Interviewer: The target is the phage gp6-like head-tail connector protein from Ligilactobacillus agilis, and the binder is a nanobody, numbered sequentially along its chain.
Target sequence: MVTVEDLKNSLRIDNVEDDKLIQTFINSAESYIKSAVGKQADSLENDDRYKVAVIFLAGMYYQKRAETEVKIPYQIRSIIGQLQAEYQ
Starting nanobody sequence: QVQLQESGGGLVQPGGSLRLSCAASGSTVAYAAIGWYRQAPGKQREPVAISASDEVTAYAEPVKGRFTISRDNAQNKVYLQMNSLKPEDTAVYYCWLFDFRESDESWGQGTQVTVSS

Structure prediction before any mutation:
């Protein structure tokens, strides 16, 4: 499970000011990846690749929170693709 | 300007070990997602190891248990320790960095790893 502290460690945030906002972005990232994977998405919670993808995507949401669309780099989309293939 | 320079590649026998190094400048490894990707001849570049932080790291299934990604924040370097190497690991290995603050990714020029008798 990806926590607010996991994301704060990656972004090197050392205060609690944005904790609720960060949780919202984690939830959005999890929903996006689980929707993209589809079947067996609830099995993802223990996969390290899923955790990395959630942190990366939520971190992008946090840094680009004023924008209407966030483009996911190919390198992260390839991880999601591996998860899709494995958790069919 | 972010620049990544890999080193440590080479020719090694099956079962051997190599440690790849990636020196970063123009960005700090401490505020970044880091990773190693590889590209074998005729294949697409694929993720090998990606670390969002020291506690949140993922490996491609074929390298799990054999490869370890790490970072040295003081020297601003990224490493890939590769143990129990197999011929299937032969590829150009690329260092990758994503700076969350700038929302920018950077790639090294690659270092060749060849595993052969």
């Amino acid at each position: 499970m990806v926590t607010v502290e996991d994301l704060k460690n990656s972004l090197r945030i050392d205060n609690v000011e944005d904790d609720k906002l960060i949780q919202t972005f984690i939830n959005s990232a999890e929903s996006y990846i689980k929707s993209a994977v589809g079947k067996q998405a609830d099995s993802l919670e223990n996969d390290d690749r899923y955790k990395v993808a959630v942190i990366f995507l939520a971190g992008m949401y946090y840094q680009k929170r004023a924008e209407t669309e966030v483009k996911i780099p190919y390198q992260i989309r390839s991880i999601i693709g591996q998860l899709q293939a494995e958790y069919q | 300007q972010v620049q990544l320079q890999e080193s440590g590649g080479g020719l090694v026998q099956p079962g051997g070990s190599l440690r790849l190094s990636c020196a970063a400048s123009g960005s700090t490894v401490a505020y970044a997602a880091i990773g190693w990707y590889r590209q074998a001849p005729g294949k697409q570049r694929e993720p090998v190891a990606i670390s969002a932080s020291d506690e949140v790291t993922a490996y491609a299934e074929p390298v799990k248990g054999r490869f370890t990604i790490s970072r040295d924040n003081a020297q601003n370097k990224v490493y890939l320790q590769m143990n129990s190497l197999k011929p299937e690991d032969t590829a150009v290995y690329y260092c990758w960095l994503f700076d969350f603050r700038e929302s920018d990714e950077s790639w090294g020029q690659g270092t060749q790893v060849t595993v052969s008798s």
What does the surface under the binder look like?

Designer: It is mostly helical, with a greasy center and a polar, charged rim. Target residues Leu11, Val52, Ile55, Phe56, Met60 and Ile79 supply the nonpolar part. Around them lie target Asp6, Arg12, Asp48, Arg49, Lys51 and Gln75. In the starting model, the binder's CDR2 covers the region around target Val52 and Ile55, while aromatic CDR3 residues lie over target Phe56. All of this is modelled: each effect we discuss comes from a structure prediction model's judgment of the interface, and no experiment has confirmed any of it.

Interviewer: The first step is Glu105Val, in CDR3. How does it fare against the starting design?

Designer: Predicted affinity stays about where it was, so the starting design remains the current lead. Glu105 has only slight contact with target Pro73 and Gln75, and Val105 keeps just the Gln75 part. Nearby, binder Tyr37 gains contacts with target Tyr74 and Ser78. Probably little changes because the original side chain was hardly engaged.

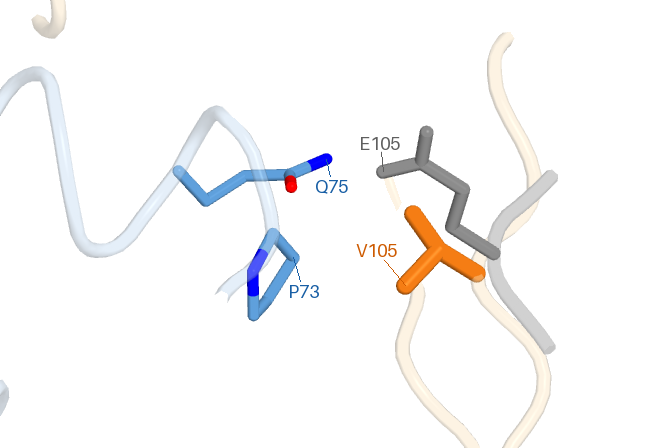
Close-up of Glu105Val, with the old side chain in gray, the new one in orange, and target residues Pro73 and Gln75 in blue. In every panel, a dashed line is a polar contact in that particular model; the text goes by what most predictions agree on, which may be fewer bonds.

Interviewer: Now Ala52Val, in CDR2, again made on the starting design.

Designer: This mutation is predicted to strengthen binding, and it becomes the current lead. Ala52 lies against target Ile55, and its backbone hydrogen-bonds to target Ser10. Val52 keeps both contacts, although binder Trp107 loses its contact with target Gln75. A likely reason is size: valine offers more nonpolar surface to Ile55 than alanine does.

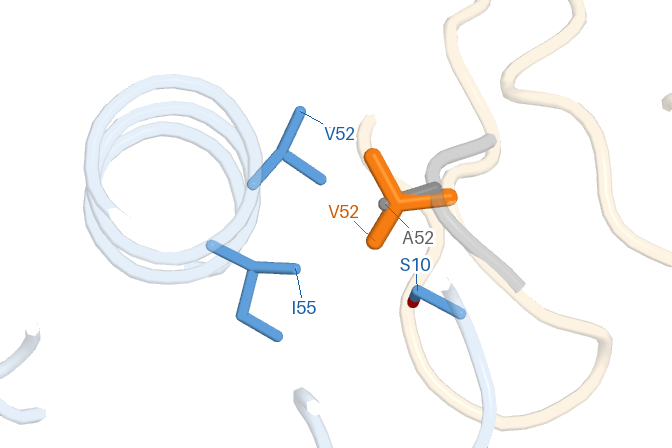
Close-up of Ala52Val beside target residues Ser10, Val52 and Ile55.

Interviewer: With Val52 in place, the next mutation is Trp96Gln, in CDR3. A large aromatic gives way to a smaller polar residue. What does the model say?

Designer: It is favored by the calculation and joins Val52 in the current lead. Trp96 touches target Phe56 and Gln75. Gln96 gives up Phe56 but gains a hydrogen bond to Gln75. Elsewhere, binder Pro47 reaches target Gln82 and binder Trp107 meets target Tyr74. The inference is that a polar partner suits Gln75 better than a bulky aromatic ring.

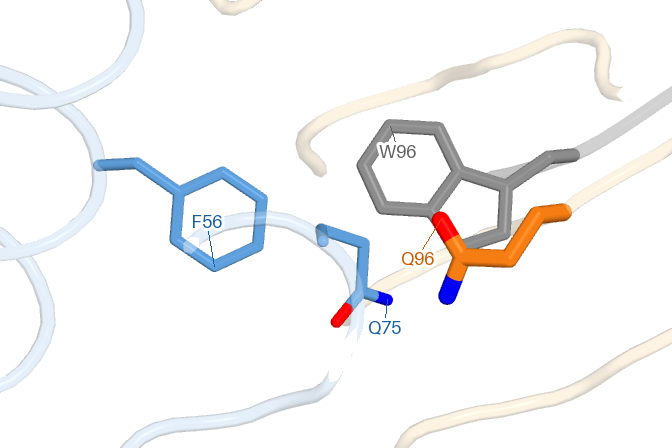
Close-up of Trp96Gln beside target residues Phe56 and Gln75.

Interviewer: This step pairs Tyr31Phe in CDR1 with Phe98Tyr in CDR3, so one hydroxyl leaves and another arrives.

Designer: The pair makes no real difference to the prediction, and the current lead stands. Residue 31 rests against target Arg12 before and after, and residue 98 stays on target Phe56 and Met60. Both positions remain aromatic and keep their neighbors, which probably explains the flat result.

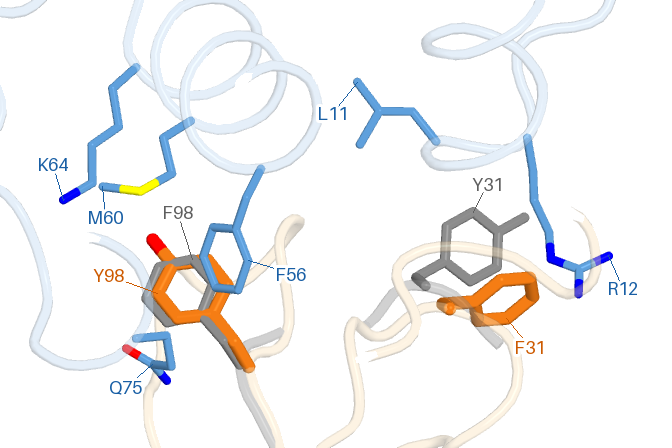
Close-up of Phe98Tyr and Tyr31Phe, with target residues Leu11, Arg12, Phe56, Met60, Lys64 and Gln75.

Interviewer: Val52Ile and Phe98His come together here. Does more bulk at position 52 help?

Designer: Not detectably; the pair is predicted to bind about as well as the current lead, which is kept. Ile52 still covers target Ile55 and Phe56 and adds target Val52, but its backbone hydrogen bond to target Ser10 disappears. His98 keeps Phe56 and loses Met60. Binder Arg101 also comes close to target Arg12, a pairing of like charges. These gains and losses may offset each other, though the pair cannot show what each mutation does alone.

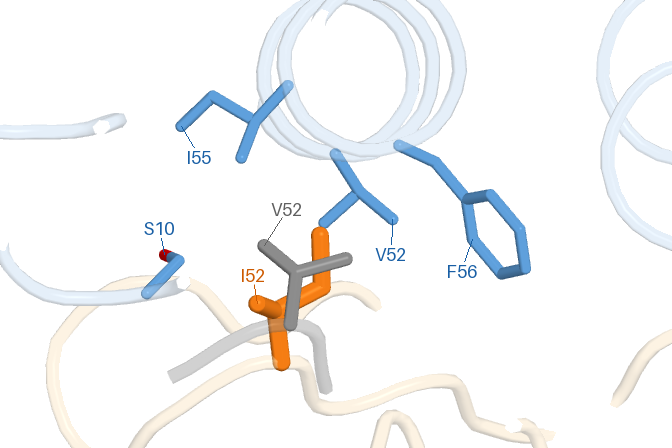
Close-up of Val52Ile beside target residues Ser10, Val52, Ile55 and Phe56.

Interviewer: Phe98Tyr returns, this time with Ala58Ser in CDR2.

Designer: Predicted affinity is essentially unchanged, and neither mutation is carried forward. Ser58 keeps the contacts Ala58 had with target Asp48, Arg49 and Val52. Tyr98 holds target Phe56 and Met60 and adds Pro73. Binder Ser53 gains a hydrogen bond to target Ser10 just as binder Val52 loses its own to that residue. Alanine and serine are similar in size, so a small effect at position 58 is unsurprising.

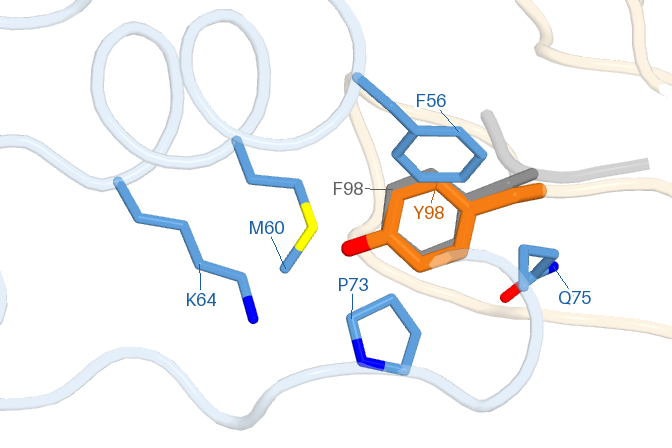
Close-up of Phe98Tyr, with target residues Phe56, Met60, Lys64, Pro73 and Gln75.

Interviewer: Two more CDR2 positions change at once: Ser53Gly and Tyr59Trp.

Designer: The model sees no meaningful difference, so the current lead holds. Residue 53 has only light contact with target Ser10, and residue 59 only light contact with target Arg49, in both versions. Around them, binder Ile50 gains target Gln75, while binder Val56 trades target Ile55 for Asp48. Both mutated side chains sit at the margin of the interface, which may be why swapping them matters little.

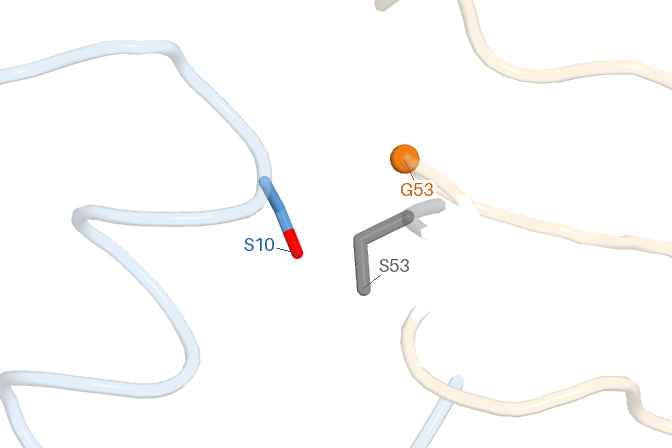
Close-up of Ser53Gly beside target residue Ser10.

Interviewer: Position 105 comes up again, now as Glu105Ser on the current lead.

Designer: Once more the prediction barely moves, and Glu105 stays. It lightly touches target Pro73, Tyr74 and Gln75; Ser105 keeps only Gln75, and binder Phe100 loses target Met60. As with valine, the likely reading is that this glutamate contributes little where it is.

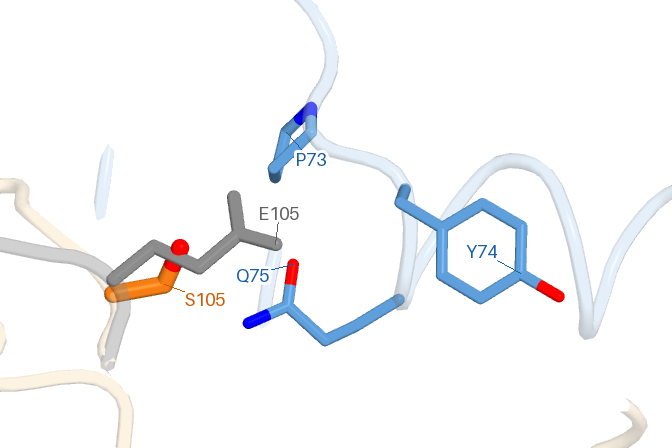
Close-up of Glu105Ser beside target residues Pro73, Tyr74 and Gln75.

Interviewer: Here Ala58Ser is combined with Gln96Trp, which restores the original tryptophan.

Designer: The combination is a poorer predicted binder, and the current lead is unchanged. Ser58 again keeps every contact of Ala58. Trp96 recovers target Phe56 but loses the hydrogen bond to target Gln75, and binder Phe100 and Trp107 lose contacts with target Met60 and Tyr74. The result agrees with the earlier gain from Trp96Gln, so the tryptophan is the likelier cause, though this pair does not isolate it.

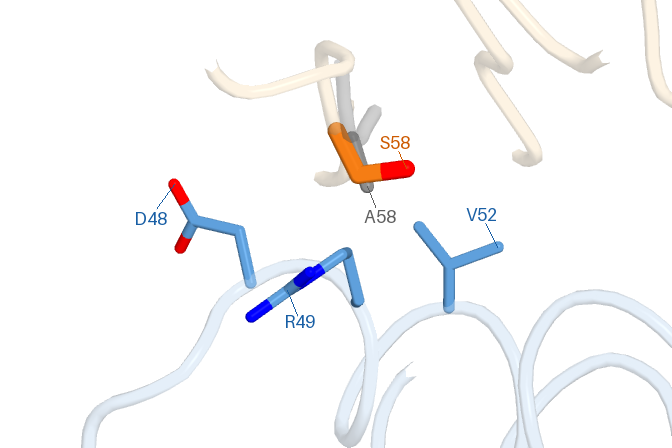
Close-up of Ala58Ser beside target residues Asp48, Arg49 and Val52.

Interviewer: Ala58Ile stands alone in this step. It puts a larger nonpolar side chain near target Val52.

Designer: It is strongly disfavored by the calculation and is dropped. Ala58 sits against target Asp48, Arg49 and Val52, but with Ile58 the model no longer settles on a trustworthy placement of the binder. Without one there are no contacts to compare, so they cannot explain the large predicted loss.

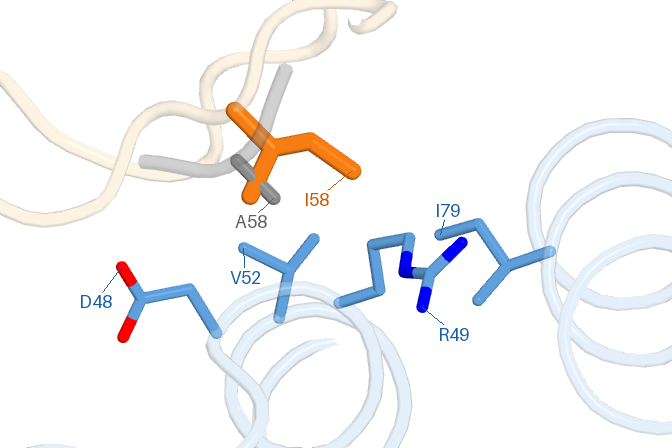
Close-up of Ala58Ile, with target residues Asp48, Arg49, Val52 and Ile79.

Interviewer: Position 58 changes again, to methionine, alongside its neighbor: Thr57Ala and Ala58Met.

Designer: Together they are predicted to strengthen binding, and both enter the current lead. Met58 keeps target Asp48, Arg49 and Val52 and extends to Ile79, while residue 57 has only minor contact either way. Binder Asp54 also forms a salt bridge with target Arg12, and the backbone of binder Ala30 hydrogen-bonds to the same arginine. Methionine's longer nonpolar side chain plausibly helps by reaching Ile79, but the two mutations are not separated.

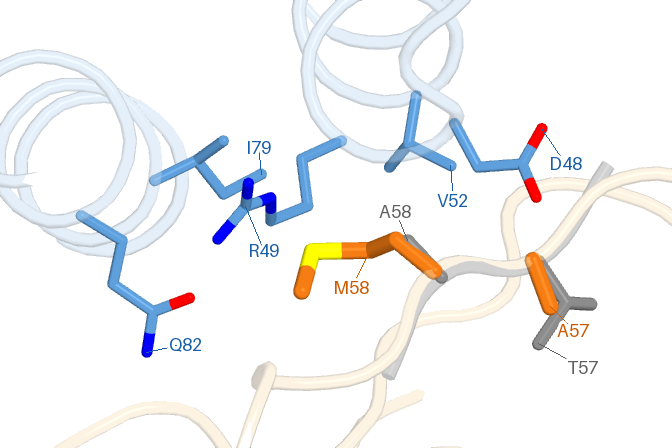
Close-up of Ala58Met and Thr57Ala, with target residues Asp48, Arg49, Val52, Ile79 and Gln82.

Interviewer: Back in CDR3, Ser103Met offers a bigger side chain to the target.

Designer: Predicted affinity holds level, and Ser103 is retained. The serine has slight contact with target Gln63 and Lys64; the methionine covers both more fully and adds Met60. Perhaps the extra contact counts for little because Gln63 and Lys64 are polar and methionine is not.

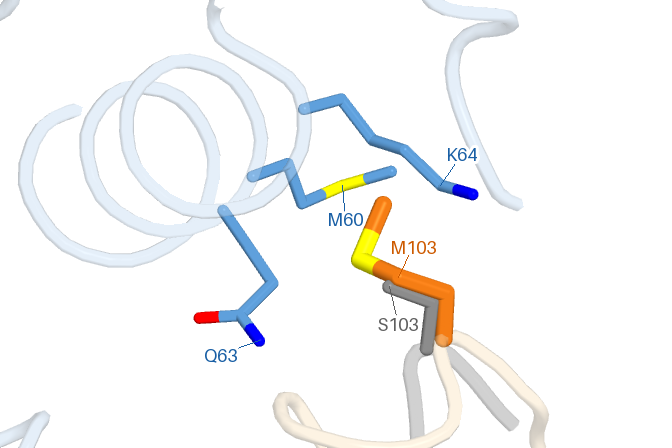
Close-up of Ser103Met beside target residues Met60, Gln63 and Lys64.

Interviewer: Val56Ile, in CDR2, is a subtler enlargement.

Designer: It leaves the prediction about even, so Val56 remains. The valine lies on target Lys51 and Ile55; the isoleucine keeps both and picks up Asp6. The added bulk is small and its new neighbor is charged, which may be why nothing is gained.

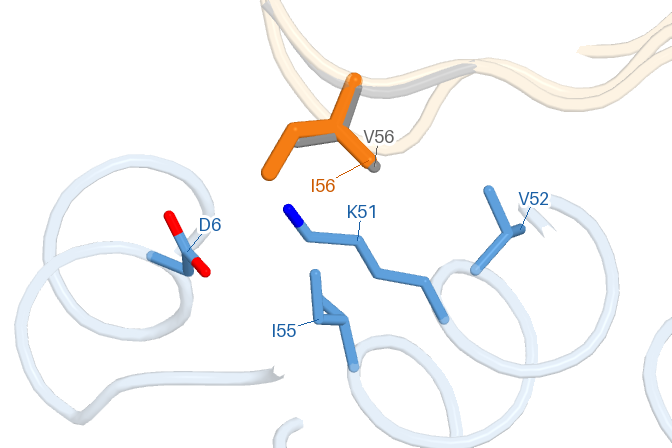
Close-up of Val56Ile beside target residues Asp6, Lys51, Val52 and Ile55.

Interviewer: Val56Ile is tried again, now joined by Tyr31Arg in CDR1.

Designer: This pair is a better predicted binder, and both mutations are carried forward. Ile56 makes the same contacts as before. Arg31 touches target Arg12 less than Tyr31 did, and the salt bridge from binder Asp54 to that arginine is lost, as is a hydrogen bond from binder Glu105 to target Gln75. Binder Phe100 gains target Gln63. Since Val56Ile alone had no clear effect, the gain seems to need Arg31, alone or with Ile56, but the contacts do not explain it.

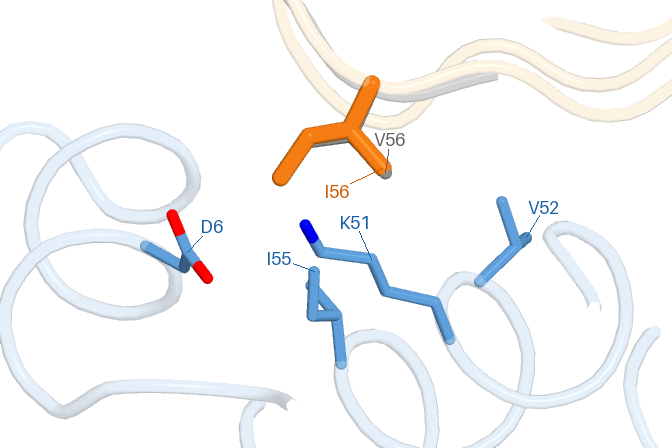
Close-up of Val56Ile in the paired design, with target residues Asp6, Lys51, Val52 and Ile55.

Interviewer: Two CDR3 mutations arrive together: Phe98Asn and Glu105Asp.

Designer: The calculation favors them, and the current lead takes up both. Asn98 keeps target Phe56 but loses Met60. Asp105 engages far more than Glu105 did: its side chain hydrogen-bonds to the backbone of target Tyr74 and forms a salt bridge with target Arg77. The salt bridge between binder Asp54 and target Arg12 is present again too. Opposite charges at Arg77 offer a reasonable explanation, but the share due to each mutation is unknown.

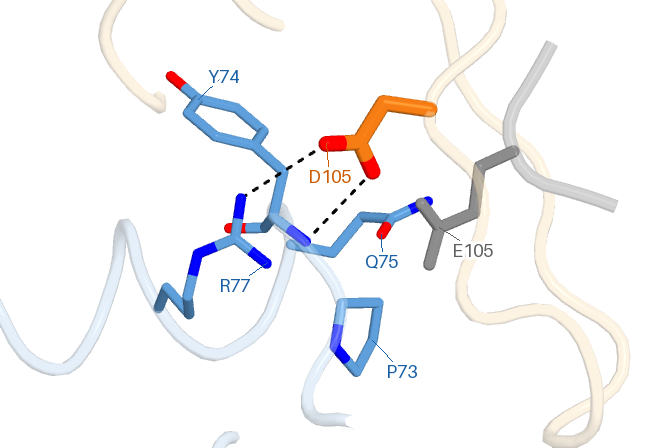
Close-up of Glu105Asp beside target residues Pro73, Tyr74, Gln75 and Arg77.

Interviewer: Then Met58Ser and Asp105Glu, each altering a residue adopted earlier.

Designer: The predicted result is a tie, and the current lead keeps Met58 and Asp105. Ser58 loses target Ile79. Glu105 still touches target Tyr74 but lacks the hydrogen bond and the salt bridge with Arg77. Binder Arg101 gains a hydrogen bond to target Gln63, which might offset some of that. The contacts alone would suggest a loss, so they do not fully account for the tie.

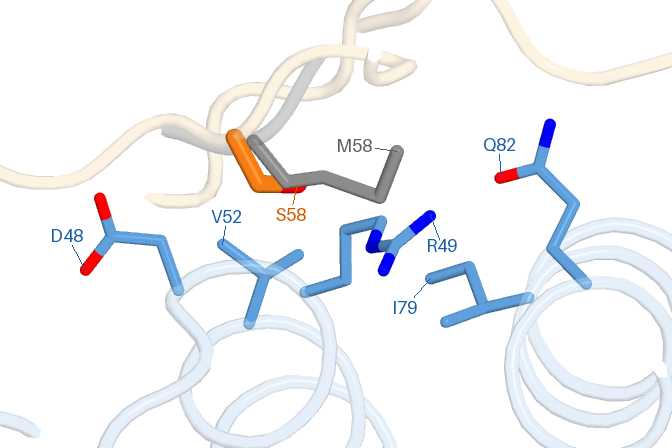
Close-up of Met58Ser, with target residues Asp48, Arg49, Val52, Ile79 and Gln82.

Interviewer: Which design comes out on top overall?

Designer: The one carrying Tyr31Arg, Ala52Val, Val56Ile, Thr57Ala, Ala58Met, Trp96Gln, Phe98Asn and Glu105Asp. It is predicted to bind far better than the starting nanobody, and its modelled interface is a confident one.
Best design sequence: QVQLQESGGGLVQPGGSLRLSCAASGSTVARAAIGWYRQAPGKQREPVAISVSDEIAMYAEPVKGRFTISRDNAQNKVYLQMNSLKPEDTAVYYCQLNDFRESDDSWGQGTQVTVSS

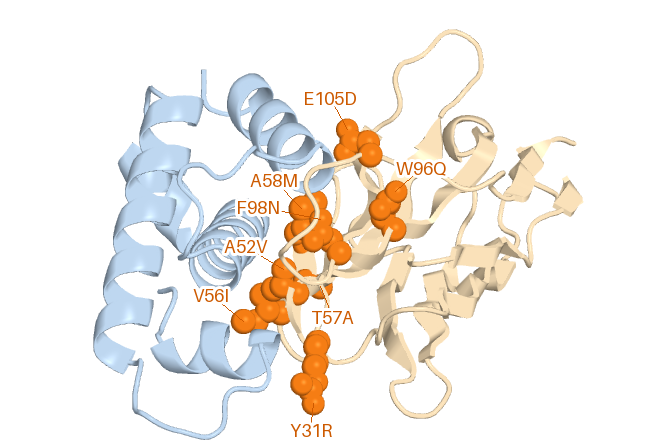
The whole modelled complex, with the target in pale blue, the binder in pale orange, and side chains that differ from the start shown as orange spheres.

Interviewer: So what does this target want from a binder?

Designer: The predictions favor a nonpolar core with polar groups matched to the rim. In CDR2, position 52 does well with valine, which faces target Ile55 while its backbone holds Ser10; isoleucine, tested only in a pair, brought no gain. Position 58 calls for care: methionine came in with a favored pair, serine appears tolerated, and isoleucine is the clearest thing to avoid. Position 56 accepts valine or isoleucine.

In CDR3, glutamine at 96 suits target Gln75, and tryptophan there is best avoided. Phe100, never varied, fills the greasy area around target Leu11, Phe56 and Met60. Position 98 tolerates aromatics, while asparagine has support only from a favored pair. At 105, aspartate can pair with target Arg77, yet its value remains uncertain because the return to glutamate, made together with Met58Ser, cost nothing. Arginine at 31 looks helpful for reasons the contacts leave open.

The broader lesson is that extra contact is not enough. Methionine at 103 touched more of the target without any predicted benefit, whereas glutamine at 96 gave up an aromatic contact, gained a hydrogen bond, and came out ahead.